Q: How can a nanobody grip a surface where greasy leucines and a tryptophan lie among polar threonines and a charged arginine? That is the problem posed by this site on a DUF2267 domain-containing protein from Streptomyces.

The target: MAKTPVAVPEPRDAGVVDVVAGHSWDDLVARVREAGLYPTQEQAERVTRAVLAALGEQVVGDERVDLARALPEEAARIVAAQVPAHTPPAAAEFVDELSRRLPNATQATARWDTTSVLGVLPGLVGDDLTHRLLAQLPAGYALLFGQAELPRAV

The starting nanobody: QVQLQESGGGLVQPGGSLRLSCAASGDIGIVLITGWYRQAPGHQRELVAVKARNGFIFYTESVKGRFTISRDNARKMVYLQMNSLKPEDTAVYYCNAVFRFDTGSELPPYEYWGQGTQVTVSS

Predicted complex (target, then binder):
């Protein structure tokens, strides 16, 4: 059987590469489409790219490397291409800046887009990495990832 | 045509409580996200609270623990319970919502605003 691109994912001795090996870009975008109730795969992809790029501007150090390793190749490329800022903005400012990058967006629609993408990530990258990422970000980001906010001395 | 109408504003003493309501009327679709904003004279409109269909909830720091946003889908209502009110909470409060009329449609989500309701906390 040709290991052709996936018209039909069939069980094989060697397995189908993208489906068996883990989460593909298309699978990530499909999860975002479902979470965000986007009408098309194309719209979900555009939102996913914008949110991942914005996230890539805020994450540094080992967690950035580990995030790229845990993501599908295209998502990892998007994150890695960004120049991280010195100081991550508050979660509200993160959403506001994203709203300026998406066509016809408002703060409210950008907030929906942000939560629709970031909320998918913990299931992809796992709890340990999610918590490490959130530890280097302002407290409000936890809510954007669909996680409980865990402030200490605030 | 979708319309949002706030109610429940008024004059209250510091420490008092108010419950703001936001009624949605018209042919609404799926509500994605709702929120409350406020604007005091001479200030920019600021976000107060948000509640989204996916479970996301946000409160601006100055109102955490004092305000609660909630939603009643059957009645098409959004509420803001405002406790322990302070003079700094004096503002016009606006309801905001984003609707999608057809999940199979390529039409963009629509954002709507109410007309505002005045909250005055006398010192």
């Amino acid at each position: 059987m040709a290991k052709t691109p996936v018209a039909v994912p069939e069980p094989r001795d060697a397995g189908v590469v993208d489906v068996v090996a883990g989460h593909s870009w298309d699978d990530l975008v499909a999860r975002v489409r479902e979470a965000g109730l986007y009408p098309t795969q194309e719209q979900a992809e555009r939102v996913t790219r914008a949110v991942l790029a914005a996230l890539g501007e805020q994450v540094v150090g080992d967690e950035r490397v580990d995030l790229a390793r845990a993501l599908p190749e295209e998502a990892a490329r998007i994150v890695a291409a960004q120049v991280p800022a010195h100081t991550p903005p508050a979660a509200a400012e993160f959403v506001d800046e994203l709203s300026r990058r998406l066509p016809n967006a408002t703060q409210a629609t950008a907030r929906w887009d942000t939560t629709s993408v970031l909320g998918v990530l913990p299931g992809l990258v796992g709890d340990d990495l999610t918590h490490r990422l959130l530890a280097q970000l302002p407290a409000g980001y936890a809510l954007l990832f669909g996680q409980a906010e865990l402030p200490r001395a605030v | 045509q979708v319309q949002l109408q706030e109610s429940g504003g008024g004059l209250v003493q510091p420490g008092g409580s108010l419950r703001l309501s936001c009624a949605a009327s018209g042919d609404i679709g799926i509500v994605l996200i709702t929120g409350w904003y406020r604007q005091a004279p001479g200030h920019q409109r600021e976000l107060v609270a948000v509640k989204a269909r996916n479970g996301f909830i946000f409160y601006t720091e100055s109102v955490k623990g004092r305000f609660t946003i909630s939603r009643d889908n059957a009645r098409k209502m959004v509420y803001l319970q405002m406790n322990s009110l302070k003079p700094e909470d004096t503002a016009v409060y606006y309801c905001n919502a984003v609707f999608r009329f057809d999940t199979g449609s390529e039409l963009p989500p629509y954002e709507y605003w109410g007309q505002g309701t005045q909250v005055t906390v006398s010192s």

A: It has to cover the greasy groups without stranding the polar ones. Every structure and every verdict on binding here is computed, not measured. Numbering runs sequentially along each chain, without an antibody scheme. Each candidate is compared with the parent, the best design so far.

Q: What does T103G do in the binder's CDR3, where Thr103 has no lasting contact with the target?

A: The candidate ranks better and becomes the parent. Gly103 makes no lasting contact either, so contacts don't explain the gain. Glycine may let the loop bend more comfortably.

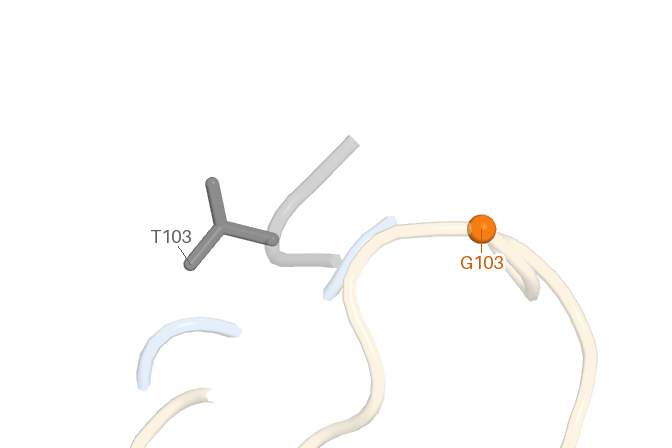
T103G, with the old binder laid onto the new pose and no target residue near enough to draw; close-ups show old side chains gray, new ones orange and target residues blue. These views use one predicted model apiece and draw its polar contacts as dashes; the text counts only contacts that most of the models share.

Q: What about F56W with I57S, in CDR2? Phe56 rests against the target's Arg111, Thr115, Leu143 and Leu144, while Ile57 grazes Leu143.

A: This pair is far less likely to bind, by the model, which cannot place the binder reliably. Tryptophan may be too bulky, or serine may remove support for the loop; the effects can't be separated.

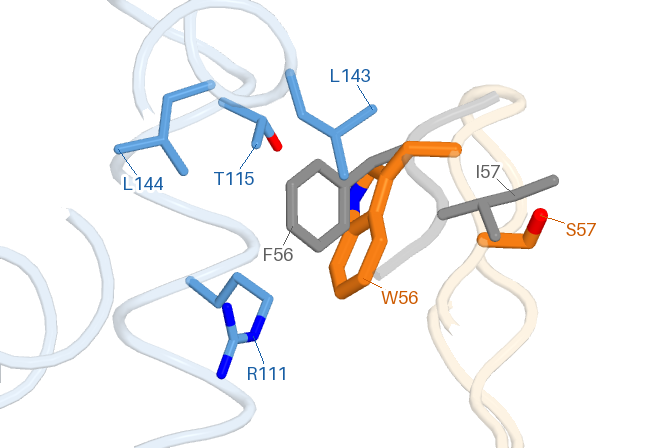
F56W and I57S, with the target's Arg111, Thr115, Leu143 and Leu144.

Q: In CDR1, Ile33 lies against the target's Ala108 and Arg111. How does I33S fare?

A: It ranks better and is carried forward. Ser33 has no persistent contact, and the binder's Val50 loses its contact with the target's Arg111. Lost packing doesn't explain a gain, though a small polar group might suit the arginine's surroundings better.

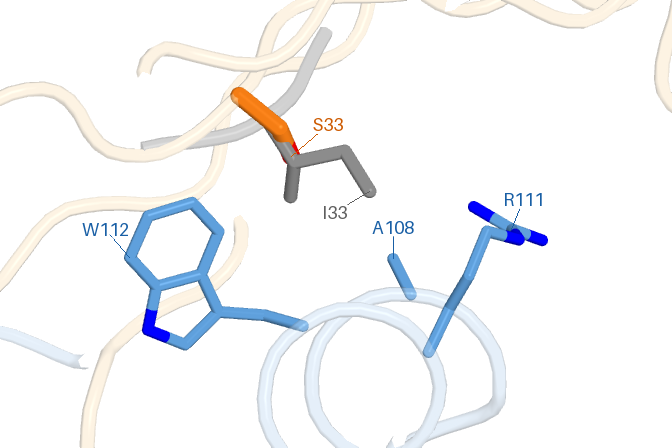
I33S, with the target's Ala108, Arg111 and Trp112.

Q: V98L lengthens a CDR3 side chain that meets the target's Ala108 and Thr109. What happens?

A: The ranking hardly moves, so the parent stays. Leu98 keeps the same partners, and the binder's Glu106 gains a salt bridge to the target's Arg46, with no evident benefit. Either aliphatic side chain seems to fit.

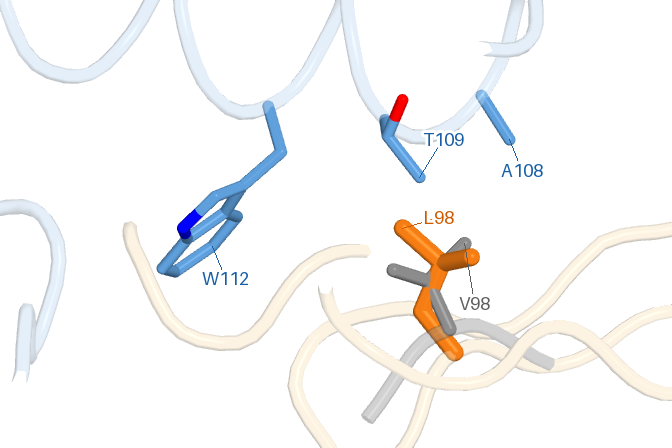
V98L, with the target's Ala108, Thr109 and Trp112.

Q: Leu32, in CDR1, nestles against the target's Leu37 and Trp112. What comes of L32F?

A: The candidate ranks far worse, with no trustworthy binding arrangement. A broad, rigid ring may not fit the space that leucine fills.

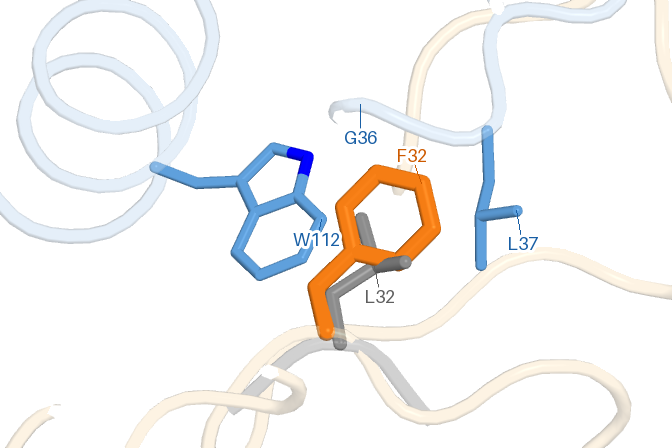
L32F laid onto the earlier design's pose, with the target's Gly36, Leu37 and Trp112.

Q: And L32M, putting a flexible chain against those same two residues?

A: By the model, it is also far less likely to bind, and its placement is uncertain. Since both a ring and an unbranched chain fare badly, leucine's branched shape probably matters more than greasiness alone.

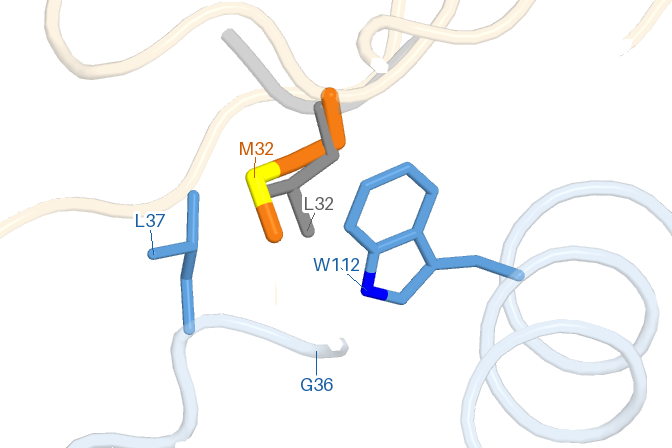
L32M, with the target's Gly36, Leu37 and Trp112.

Q: What of I30W with R53I? Ile30 in CDR1 brushes the target's Leu37, and Arg53 in CDR2 lies against Leu37 and Trp112.

A: Together they rank worse. Trp30 settles onto the target's Leu37, but Ile53 reaches only Trp112, and the binder's Leu32 loses Leu37 too. Tryptophan may displace useful packing, or arginine's long reach may be missed.

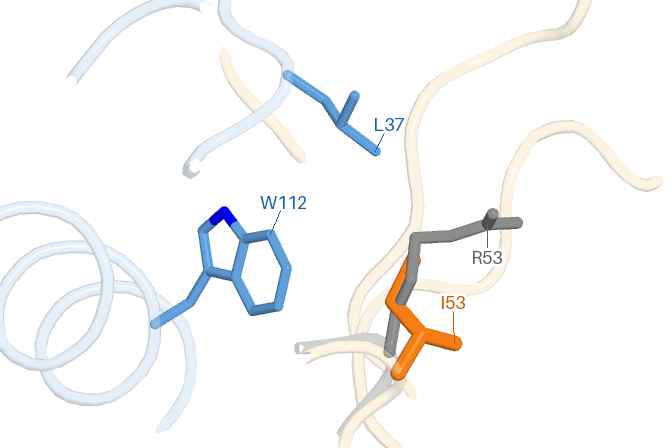
R53I, with the target's Leu37 and Trp112.

Q: Asn54, in CDR2, touches the target's Trp112 and hydrogen-bonds to Thr115. How does N54K do?

A: It ranks far worse, and no dependable pose emerges. Lysine is longer, charged and unable to accept a hydrogen bond, so it probably cannot stand in for the compact amide.

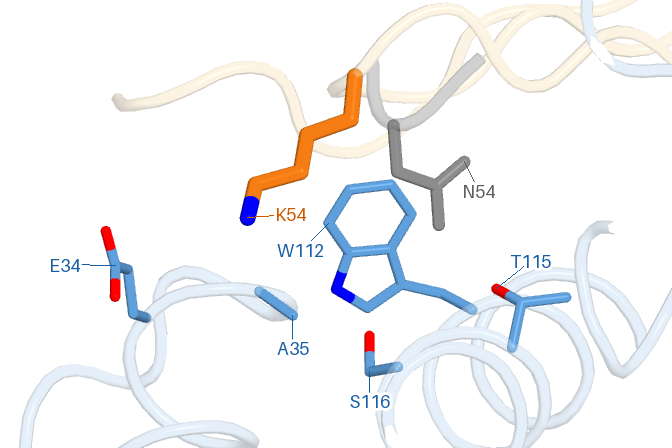
N54K, with the target's Glu34, Ala35, Trp112, Thr115 and Ser116.

Q: What does P108L do in CDR3, where Pro108 just skims the target's Gln43?

A: The candidate is about as likely to bind as the parent, by the model, and is not kept. Leu108 leans on the target's Asn104, a contact that apparently adds little.

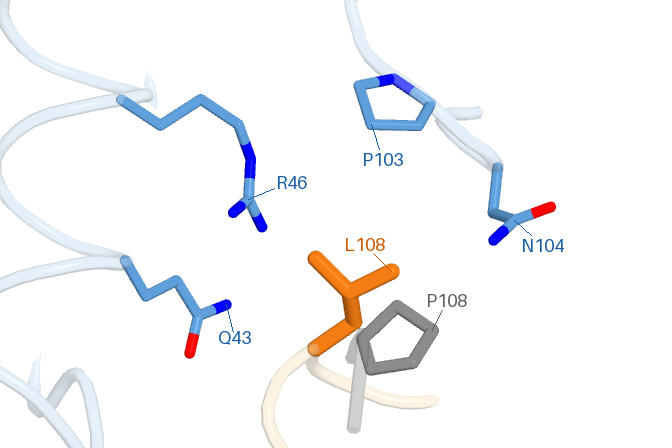
P108L, with the target's Gln43, Arg46, Pro103 and Asn104.

Q: Ala52, in CDR2, sits against the target's Trp112. What follows from A52E?

A: It ranks worse. Glu52 contacts the target's Arg111, Trp112 and Thr115, hydrogen-bonding to Thr115 and the Trp112 backbone. But the binder's Phe56 gives up the target's Arg111 and Leu143 and picks up Gly146. Displacing that ring and partly burying a charge may cost more than the new bonds repay.

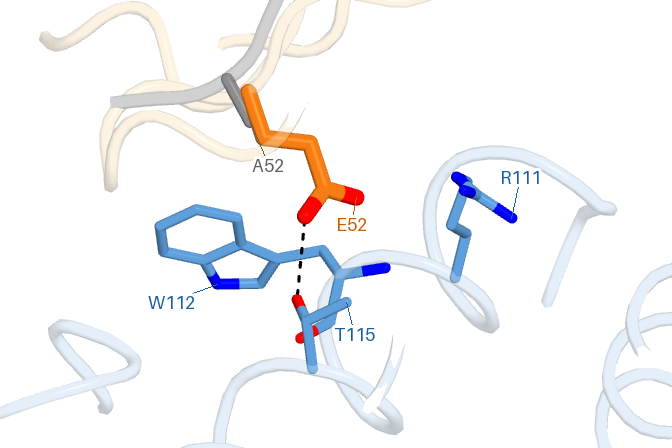
A52E, with the target's Arg111, Trp112 and Thr115.

Q: How about F56Y with E111D? In the parent, Phe56 contacts the target's Arg111, Thr115 and Leu143. The binder's Glu111, in CDR3, touches and hydrogen-bonds to the target's Thr106.

A: This candidate is more likely to bind, by the model, and becomes the parent. Tyr56 keeps the ring's partners and reaches Leu144 as well. Asp111 keeps the hydrogen bond and also meets the target's Ala108 and Thr109.

Elsewhere, the binder's framework Tyr37 hydrogen-bonds to the target's Arg111, its Val50 regains that arginine, and its Pro109 meets the target's Tyr38. The shorter acid may allow closer seating, and tyrosine may suit a partly polar patch, but neither edit can be credited alone.

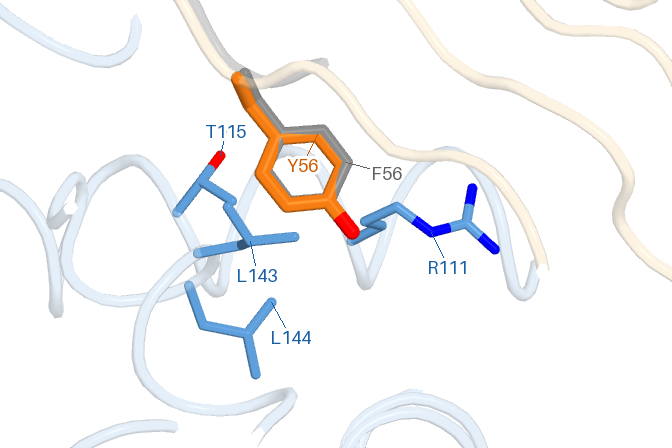
F56Y, with the target's Arg111, Thr115, Leu143 and Leu144.

Q: R100V and L107Q both fall in CDR3. Arg100 lies along the target's Leu37 and hydrogen-bonds to its backbone, while Leu107 grazes Pro39 and Gln43. What is the result?

A: The pair ranks worse. Val100 only brushes Leu37, and Gln107 has no lasting contact. The binder's Tyr37 loses its bond to the target's Arg111, and its Lys64 loses a salt bridge to the target's Glu149. Valine's inability to make arginine's hydrogen bond is a plausible cause, though L107Q may contribute.

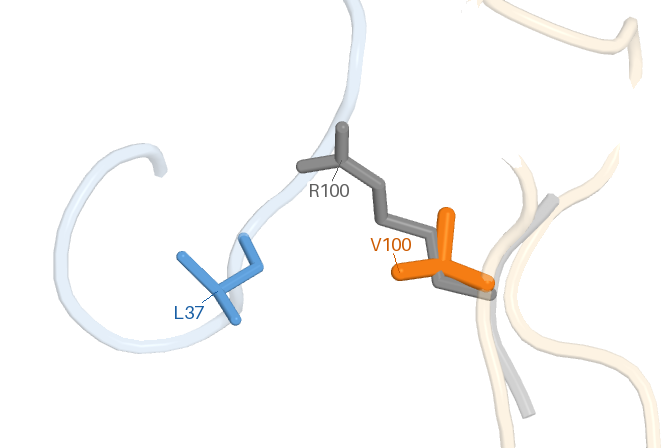
R100V, with the target's Leu37.

Q: And L32Y with D111Q? The binder's Leu32 rests on the target's Leu37 and Trp112, and its Asp111 meets Thr106, Ala108 and Thr109.

A: The candidate ranks far worse, without a credible pose. The earlier replacements of Leu32 suggest that tyrosine could be enough to cause this, so the effect of Gln111 remains unknown.

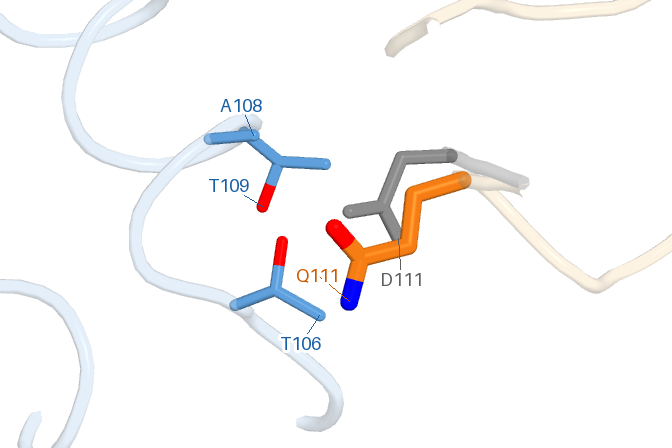
D111Q, with the variant laid onto the earlier design's pose, beside the target's Thr106, Ala108 and Thr109.

Q: Tyr110, in CDR3, makes only glancing contact with the target's Thr109. What does Y110V do?

A: The ranking is essentially unchanged, and the parent stands. Val110 makes the same glancing contact, so the ring seems to contribute little.

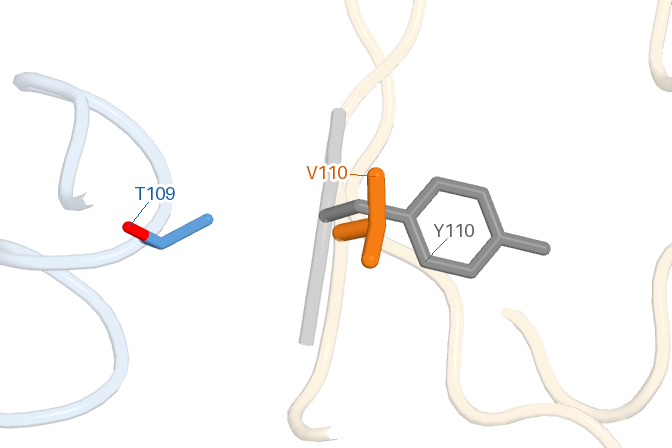
Y110V, with the target's Thr109.

Q: What about S105D, also in CDR3, where Ser105 skims the target's Pro39?

A: By the model, it is less likely to bind. Asp105 has no persistent contact, and the binder's Pro109 comes away from the target's Tyr38. An extra negative charge beside the binder's Glu106 may shift the loop.

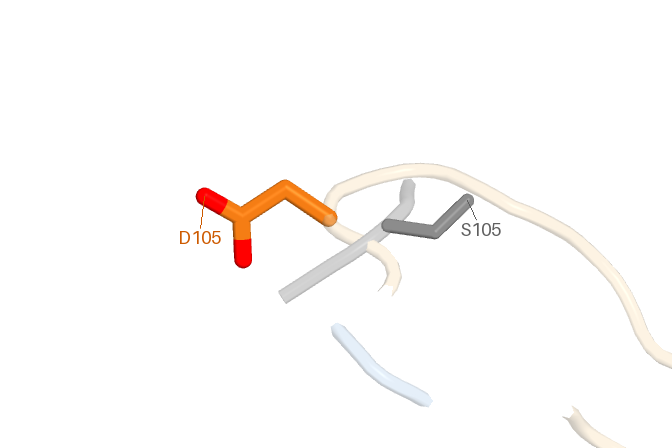
S105D, with no target residue near enough to draw.

Q: Which design comes out best overall?

A: The one carrying T103G, I33S, F56Y and E111D. It ranks far better than the start, and its predicted interface is confident.

Its sequence: QVQLQESGGGLVQPGGSLRLSCAASGDIGIVLSTGWYRQAPGHQRELVAVKARNGYIFYTESVKGRFTISRDNARKMVYLQMNSLKPEDTAVYYCNAVFRFDGGSELPPYDYWGQGTQVTVSS

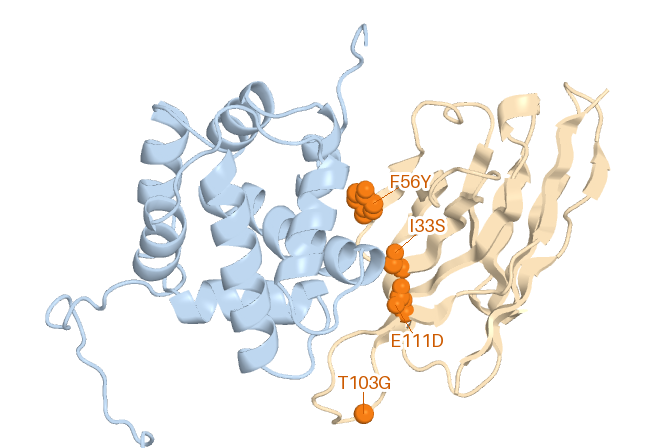
The whole final complex, with the target pale blue, the binder pale orange and side chains that differ from the start as orange spheres.

Q: What does this target want from a binder?

A: The predictions favor a close fit around the target's Trp112 and Leu37. On the binder, that means branched Leu32, small Ala52, long Arg53 and the compact amide of Asn54, which bonds to the target's Thr115. Arg100 supplies a hydrogen bond to the Leu37 backbone, although neither arginine is tested alone.

They also favor the binder's Tyr56 against the target's Arg111, Thr115, Leu143 and Leu144, together with the binder's short Asp111 at the target's Thr106. Small residues suit binder positions 33 and 103, while 98, 108 and 110 tolerate the replacements tried.

They disfavor rings or methionine at binder position 32, lysine at 54, glutamate at 52, aspartate at 105, and Trp56 combined with Ser57. Extra contacts are no guarantee of better predicted binding, especially when they disturb existing packing.